# A nanobody against a Leptospira NeuB family protein

Target, a NeuB family protein from Leptospira (possibly one domain of it): MHLLLSLKVPAIKIASGDITNKTLLLETAKSKLPVILSSGAADFFEVNRAISFLEKEGTDKLCLLHCVSLYPTPPEKTNLKVIETFKNLYPFPVGFSDHTIGNIAASIAVSLGACMIEKHFTLDRNLDGPDHEISANPEELKTVCENALIAWKMKGNGEKKPWPEEISGRFFGRRSLYADANGSPIALRPDLTQKIGTYLDSWEIEKTNGLESEPGKPFHV

Starting nanobody, numbered sequentially along the chain: QVQLQESGGGLVQPGGSLRLSCAASGSVSSIVRTGWYRQAPGKQREQVATITSGGGTNYADSVKGRFTISRDNAKNTVYLQMNSLKPEDTAVYYCNAYYLDSEGIVPESWGQGTQVTVSS

Modelled complex:
């Protein structure tokens, strides 16, 4: 996934305020360019109506941004779970238009499945103008981008199994059972200098109806 | 409210074809997305194919090129054309729809399912 997508391909951004502008949506679809649609201040009906119209009129590459039109958006009103809702409804990419202060919301949005982040940018927050005080300066934007990439890497694939680097920890950290001279199970620390020894899984011992090893020697897999 | 009824399941030999139908009734103009899901015995339900109200489609990798989802708006019916069927396609197939209710929530409706069996 390309979380730090620059707009290398020409695309049309439809601002949240234009989501109800049928004439603009029609001209956008006729362009046959990729479309980025923002959803601020819109309910699901308005969002789906715009998407359905764009699709019917020929748009085939679309990205839908979850957006809250509060400047800034307080944390409790970000409703980032809408990103998951959009991913479940639509087959095209979903993103987040970030009007929050700081860098946390973008990383959470990525974790919920956003593949595009939009952020207001300014060279200097103290410049005159209505948007500068809520905009990211260059250093803040860099942090947002770096953290979003890290969040994307942290997602993984959801398979619960140990990494190879964890396996040696089983040897040192798991409780070990061995057969004594009479064949009875005993707890011994393995020889840690040689990484020799087999830990015993109590459920696996029960499956064998007891221990089947030579007295005083560890069990083998 | 949206109600869904599947039909068209049955027994078919490997390599054969079936067409499943999902007829919608009730508030059908409020449907956002319709999809087909399947569940084999002892397995989790999985998404097979979806179609949006605007006509956008999506397919599971395991069925791409073999299955086609389509819609007939006049009949309020979504179809799943299943070609080149394999034994691993054996499952109960469910139709699902997400729709927008009068409260602005997007609930889902499920059909009762139709059995597809692919057996030599």
């Amino acid at each position: 996934m390309h979380l730090l997508l620059s707009l290398k391909v020409p695309a049309i951004k439809i601002a949240s305020g234009d989501i109800t502008n049928k004439t603009l949506l029609l001209e956008t679809a006729k362009s046959k360019l990729p479309v980025i649609l923002s959803s601020g201040a819109a309910d699901f009906f308005e969002v789906n109506r715009a998407i359905s119209f764009l699709e019917k009129e020929g748009t085939d590459k679309l990205c839908l941004l979850h957006c809250v039109s509060l400047y800034p958006t307080p944390p409790e009103k970000t409703n980032l779970k809408v990103i998951e809702t959009f991913k479940n409804l639509y087959p095209f990419p979903v993103g987040f238009s970030d009007h929050t202060i700081g860098n946390i919301a973008a990383s959470i949005a990525v974790s919920l499945g956003a593949c595009m982040i939009e952020k207001h940018f300014t060279l200097d927050r103290n410049l005159d103008g209505p948007d500068h005080e809520i905009s990211a300066n260059p250093e803040e934007l860099k942090t947002v981008c770096e953290n979003a990439l890290i969040a994307w890497k942290m997602k993984g694939n959801g398979e619960k199994k140990p990494w190879p680097e964890e396996i040696s920890g089983r040897f040192f950290g798991r409780r070990s059972l061995y057969a004594d001279a009479n064949g009875s199970p005993i707890a011994l620390r393995p020889d840690l200098t040689q990484k020799i020894g087999t830990y015993l899984d109590s459920w696996e011992i029960e499956k064998t109806n007891g221990l089947e090893s030579e007295p005083g020697k560890p069990f083998h897999v | 409210q949206v109600q869904l009824q599947e039909s068209g399941g049955g027994l078919v030999q490997p390599g054969g074809s079936l067409r499943l139908s999902c007829a919608a009734s009730g508030s059908v103009s409020s449907i956002v997305r319709t999809g087909w899901y399947r569940q084999a015995p002892g397995k989790q339900r999985e998404q097979v194919a979806t179609i949006t109200s605007g006509g956008g489609t999506n397919y599971a990798d395991s069925v791409k090129g073999r299955f086609t989802i389509s819609r007939d708006n006049a009949k309020n019916t979504v179809y799943l054309q299943m070609n080149s069927l394999k034994p691993e396609d054996t499952a109960v197939y469910y139709c699902n729809a997400y729709y927008l209710d009068s409260e602005g929530i997007v609930p889902e409706s499920w059909g009762q399912g139709t059995q597809v069996t692919v057996s030599s």

Every structure and binding outcome here is predicted by computation, not measured.

## Contacts across the three CDRs

The starting design has no reliable pose, so its CDR3 residue Y98 has no known partner. Is a variant with Y to N at position 98 predicted to bind better, worse or the same?

Better, and it becomes the best design so far. N98 rests against the target's L89. The smaller side chain may let the binder settle where a tyrosine ring would crowd it.

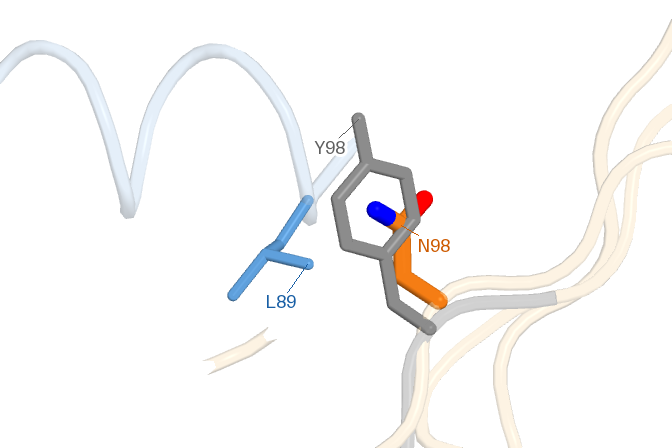
Y to N at binder position 98 beside target L89, with the old side chain gray, the new one orange and target residues blue. These views use one predicted model apiece and draw its polar contacts as dashes; a bond that most other predictions lack is treated as absent in the text.

In CDR2, T52 hydrogen-bonds to the target's E55 and lies against P91, while G104 in CDR3 has no steady contact. Following T to V at position 52 and G to Q at position 104, how does predicted binding compare?

It is far worse, with no reliable pose, and both substitutions are dropped. Valine has threonine's shape but no hydroxyl to offer E55. That is a plausible cause, though Q104 may share the blame.

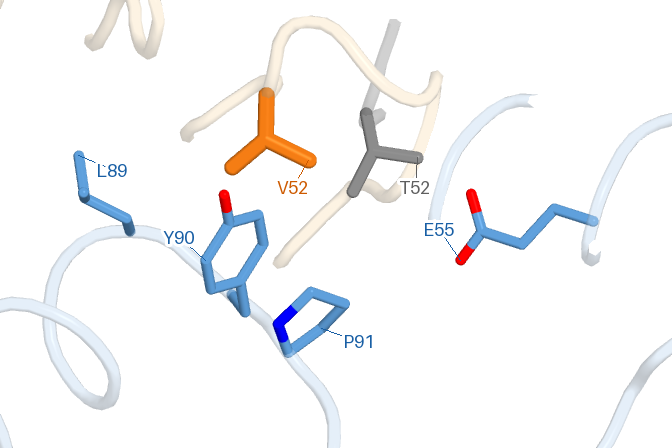
T to V at binder position 52, with target E55, L89, Y90 and P91.

V28 in CDR1 makes no lasting contact, and N98 touches the target's L89. Is there any predicted penalty from V to T at position 28 with N to Y at position 98?

Yes, a penalty, so N98 stays. The pose is uncertain again, as it was with the original Y98. This fits tyrosine being too bulky here, although the effect of T28 is not separated.

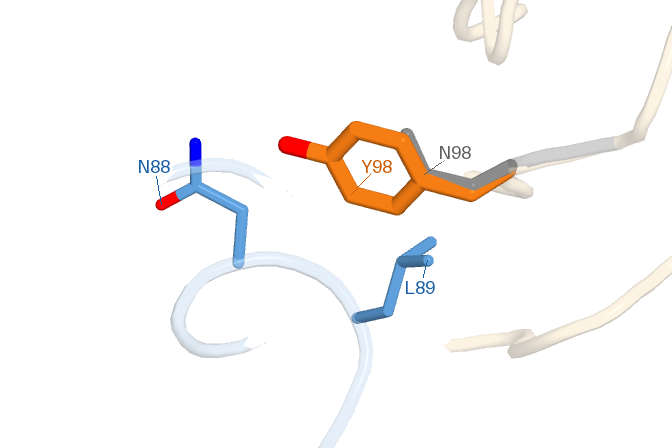
N to Y at binder position 98, with target N88 and L89.

The binder's G104 has no regular partner on the target. How does G to R at position 104 look for predicted binding?

Unremarkable: it is about the same, and glycine stays. R104 forms a salt bridge with the target's D43 and leans on D43 and F45. The cost of ordering and desolvating a long, charged side chain may cancel what these contacts gain.

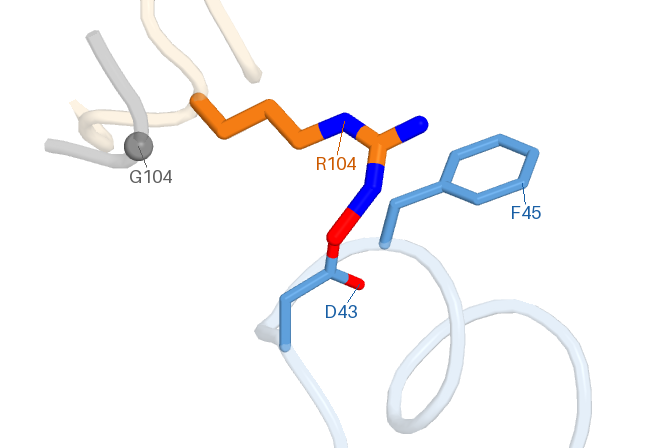
G to R at binder position 104, with target D43 and F45.

R33 in CDR1 hydrogen-bonds to the backbone of the target's N88 and touches L89. G54 in CDR2 only grazes the target's S52, E55 and K56. Do R to I at position 33 and G to N at position 54 make the modelled binder less effective?

Yes, far less, and neither is kept. No dependable pose emerges. Isoleucine cannot make the side-chain hydrogen bond, and asparagine may crowd the target's helix, so either could be responsible.

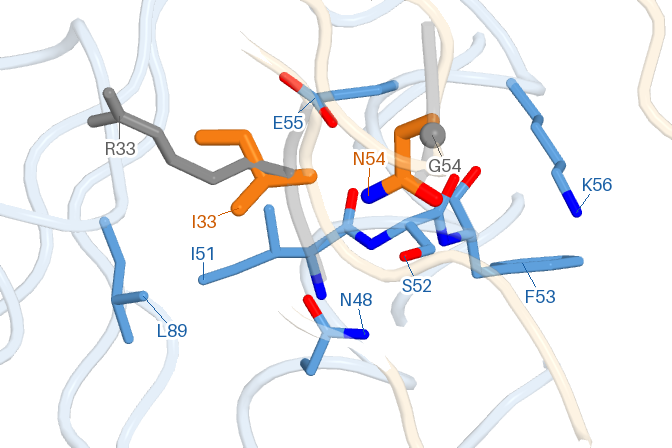
R to I at binder position 33 and G to N at position 54, laid onto the earlier design's pose, with target residues including S52, E55, K56 and L89.

N58, on the CDR2 side, rests on the target's P91, and G104 still has no steady contact. Do N to R at position 58 and G to H at position 104 make a better binder in the prediction?

Yes, and both are carried forward. R58 keeps the contact with P91 and adds a hydrogen bond to its backbone. H104 hydrogen-bonds to the target's D43 and lies against D43 and F45, while the binder's G56 gains a backbone hydrogen bond to E55. Arginine's reach and histidine's polar ring both seem suitable, but this step cannot divide the credit.

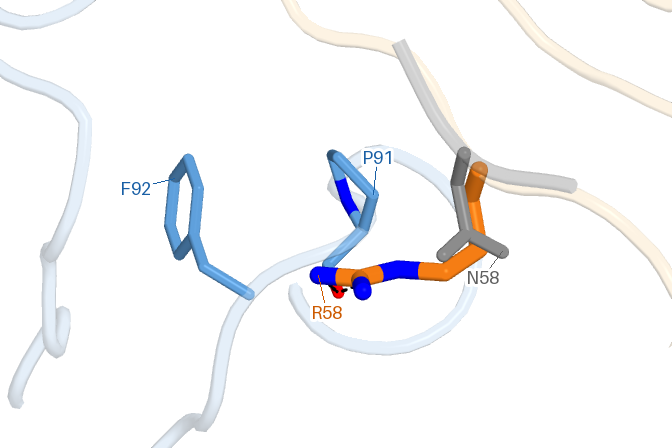
N to R at binder position 58, with target P91 and F92.

## The hydrophobic patch and the CDR2 turn

V106 in CDR3 sits against the target's F44 and L89. Is a variant with V to P at position 106 predicted to bind better, worse or the same as the best design so far?

Far worse, so valine stays. P106 touches the same residues, but the binder's H104 loses its contact with F45. Proline restricts the backbone and may bend the loop out of its preferred shape.

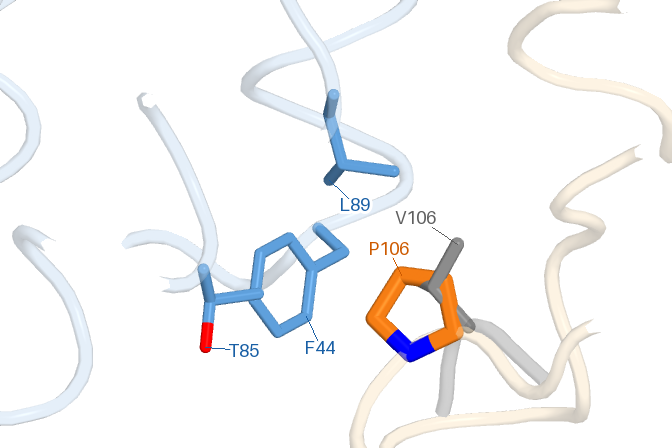
V to P at binder position 106, with target F44, T85 and L89.

R33 now rests on the target's L89, and the binder's S53 in CDR2 brushes N48, S52 and K56. Following R to I at position 33 and S to F at position 53, how does predicted binding compare?

It is far worse, and both are discarded. The model finds no settled pose. A phenyl ring may be too large for this polar stretch of helix, but I33 could also account for the loss.

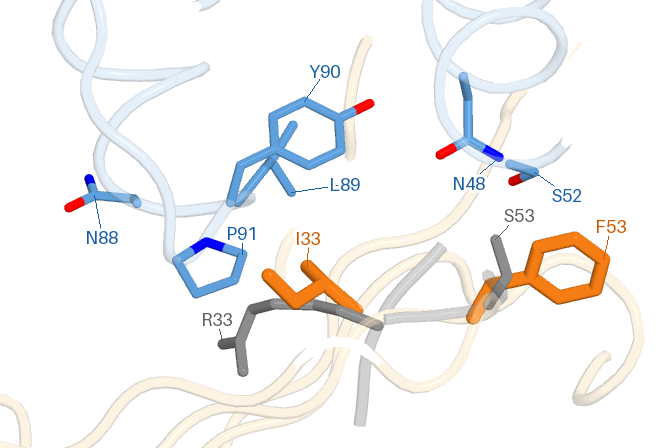
R to I at binder position 33 and S to F at position 53, with target N48, S52, N88, L89, Y90 and P91.

L100 in CDR3 nestles against the target's F44 and F45, and R33 touches L89. Is there any predicted penalty from R to I at position 33 with L to Y at position 100?

Yes, a large one, and the pair is dropped. The pose is again unreliable. Tyrosine may fit the phenylalanines less well than leucine does. However, I33 is common to three poor variants, which makes it a suspect even though it never appears alone.

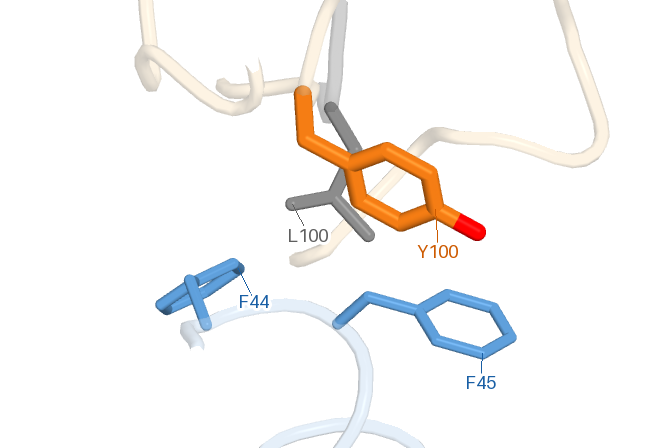
L to Y at binder position 100, with target F44 and F45.

In CDR2, G54 skims the target's S52, E55 and K56, and G55 just reaches E55. How do G to T at position 54 and G to S at position 55 look for predicted binding?

Very poor: no trustworthy pose remains, and the glycines stay. Glycine permits tight turns and close approach to another chain, so light contact need not mean spare room. Which substitution matters more is unresolved.

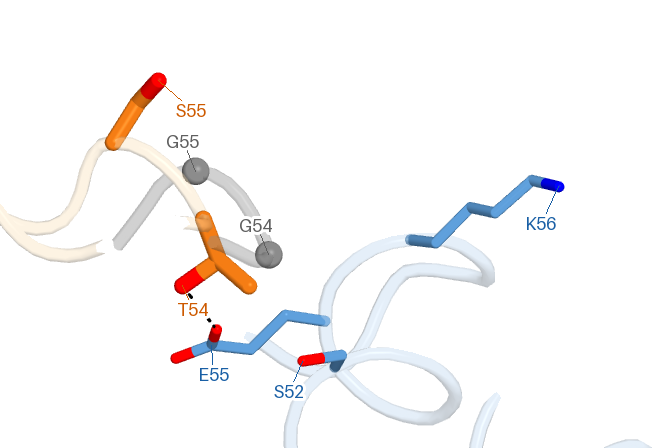
G to T at binder position 54 and G to S at position 55, with target S52, E55 and K56.

The binder's V106 contacts the target's F44 and L89. Does V to L at position 106 make the modelled binder less effective?

No, it is about equally effective, and valine stays. L106 touches L89 but not F44. The binder's R58 moves its hydrogen bond from the backbone of P91 to that of K87, and T52 loses contact with P91. Leucine seems tolerated because it stays hydrophobic without restricting the backbone as proline does.

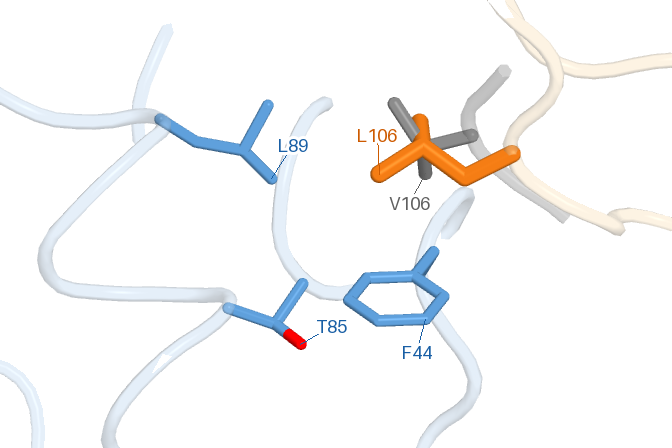
V to L at binder position 106, with target F44, T85 and L89.

The binder's G56 hydrogen-bonds through its backbone to the target's E55. Does G to D at position 56 make a better binder in the prediction?

No, a far worse one, without a reliable pose, and it is not kept. Aspartate would bring a negative charge near E55 and could also strain the glycine-rich turn.

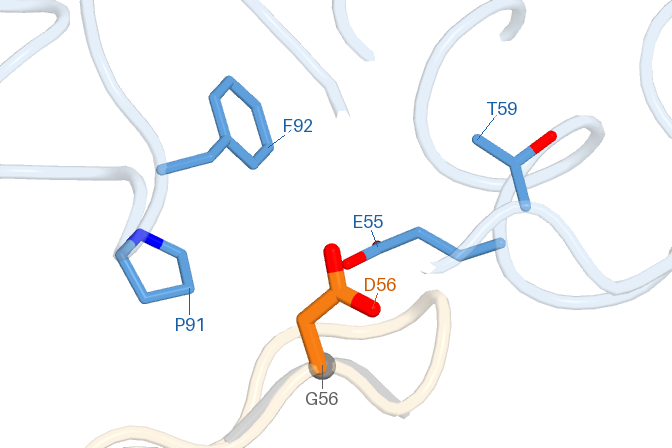
G to D at binder position 56, laid onto the earlier design's pose, with target E55, T59, P91 and F92.

## CDR3 and the surface around L89

P107 in CDR3 has no steady contact with the target. Is a variant with P to E at position 107 predicted to bind better, worse or the same?

Better, and it becomes the best design so far. E107 has no steady contact either, and the binder's R58 loses its hydrogen bond to the backbone of P91, so the contacts do not explain the gain. Removing proline may relax the loop.

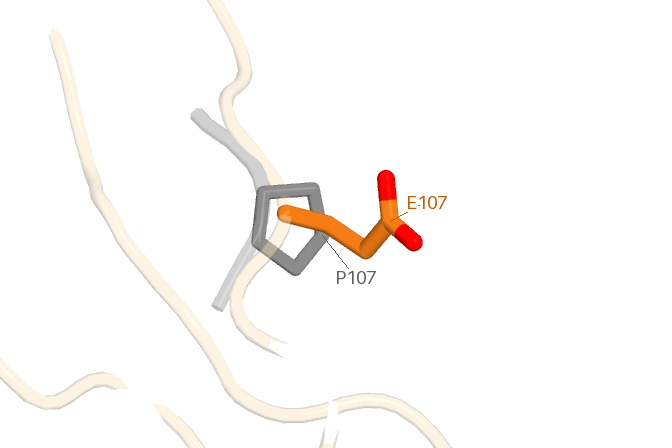
P to E at binder position 107, with no target residue close enough to be drawn.

The binder's R33 lies on the target's L89, and V106 on F44 and L89. Following R to Q at position 33 and V to L at position 106, how does predicted binding compare?

It is better, and both are carried forward. Q33 touches L89 and hydrogen-bonds to the backbone of N88, while L106 contacts F44 and L89. The binder's R58 also gains a bond to the N88 backbone, and T52 loses contact with P91. Leucine alone made little difference earlier, which points toward glutamine, a hydrogen-bond donor with no charge to bury. That comparison predates E107, so the credit remains uncertain.

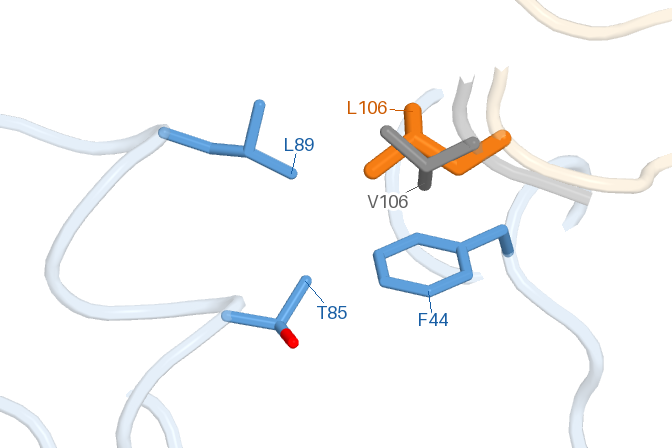
V to L at binder position 106, with target F44, T85 and L89.

The binder's N98 rests against the target's L89. Is there any predicted penalty from N to D at position 98?

Yes, a large one, so asparagine stays. D98 still touches L89, so lost contact is not the explanation. The side chains are similar in size, which suggests that a charge is costly beside this hydrophobic residue.

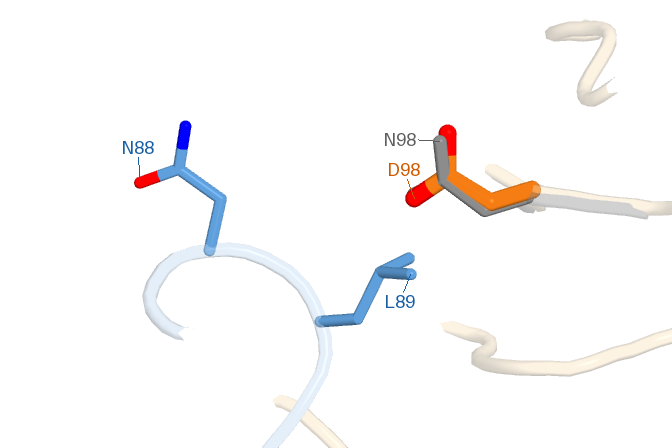
N to D at binder position 98, with target N88 and L89.

## What the target wants

The best design overall carries Q33, R58, N98, H104, L106 and E107. It has a confidently modelled interface and is predicted to bind far better than the start.

Its sequence: QVQLQESGGGLVQPGGSLRLSCAASGSVSSIVQTGWYRQAPGKQREQVATITSGGGTRYADSVKGRFTISRDNAKNTVYLQMNSLKPEDTAVYYCNANYLDSEHILEESWGQGTQVTVSS

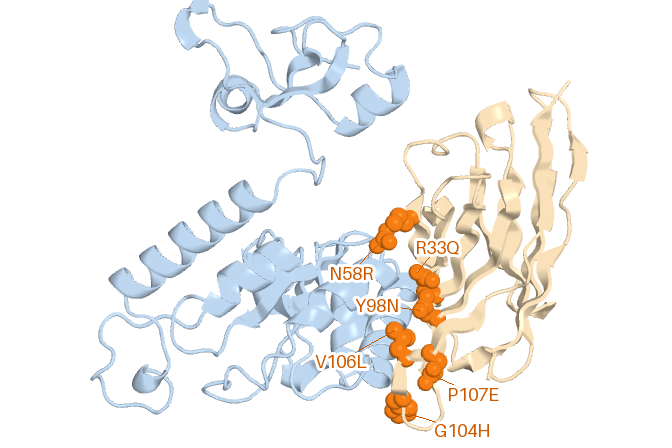
The final complex, with the target pale blue, the binder pale orange and side chains that differ from the start as orange spheres.

The predictions favor covering the target's F44, F45 and L89. The binder's aliphatic L100 and L106 do this, while V32 rests on N48, L89 and Y90. Beside L89, they favor compact, neutral asparagine at binder position 98.

Around that patch, the favored design places hydrogen bonds. Its Q33 reaches the target's N88 backbone, and R58 reaches the backbones of K87, N88 and Y90 while resting on P91. H104 pairs with D43 and touches F45. In CDR2, T52 and the G56 backbone bond to the target's E55, and S53 bonds to N48, so small polar residues and glycines appear to suit positions 52 to 56.

The predictions argue against aspartate at binder positions 56 and 98, tyrosine at 98, and proline at 106, and they prefer glutamate to proline at 107. I33, V52, F53, Y100 and replacements for G54 or G55 also call for caution, though each fares poorly only alongside another substitution.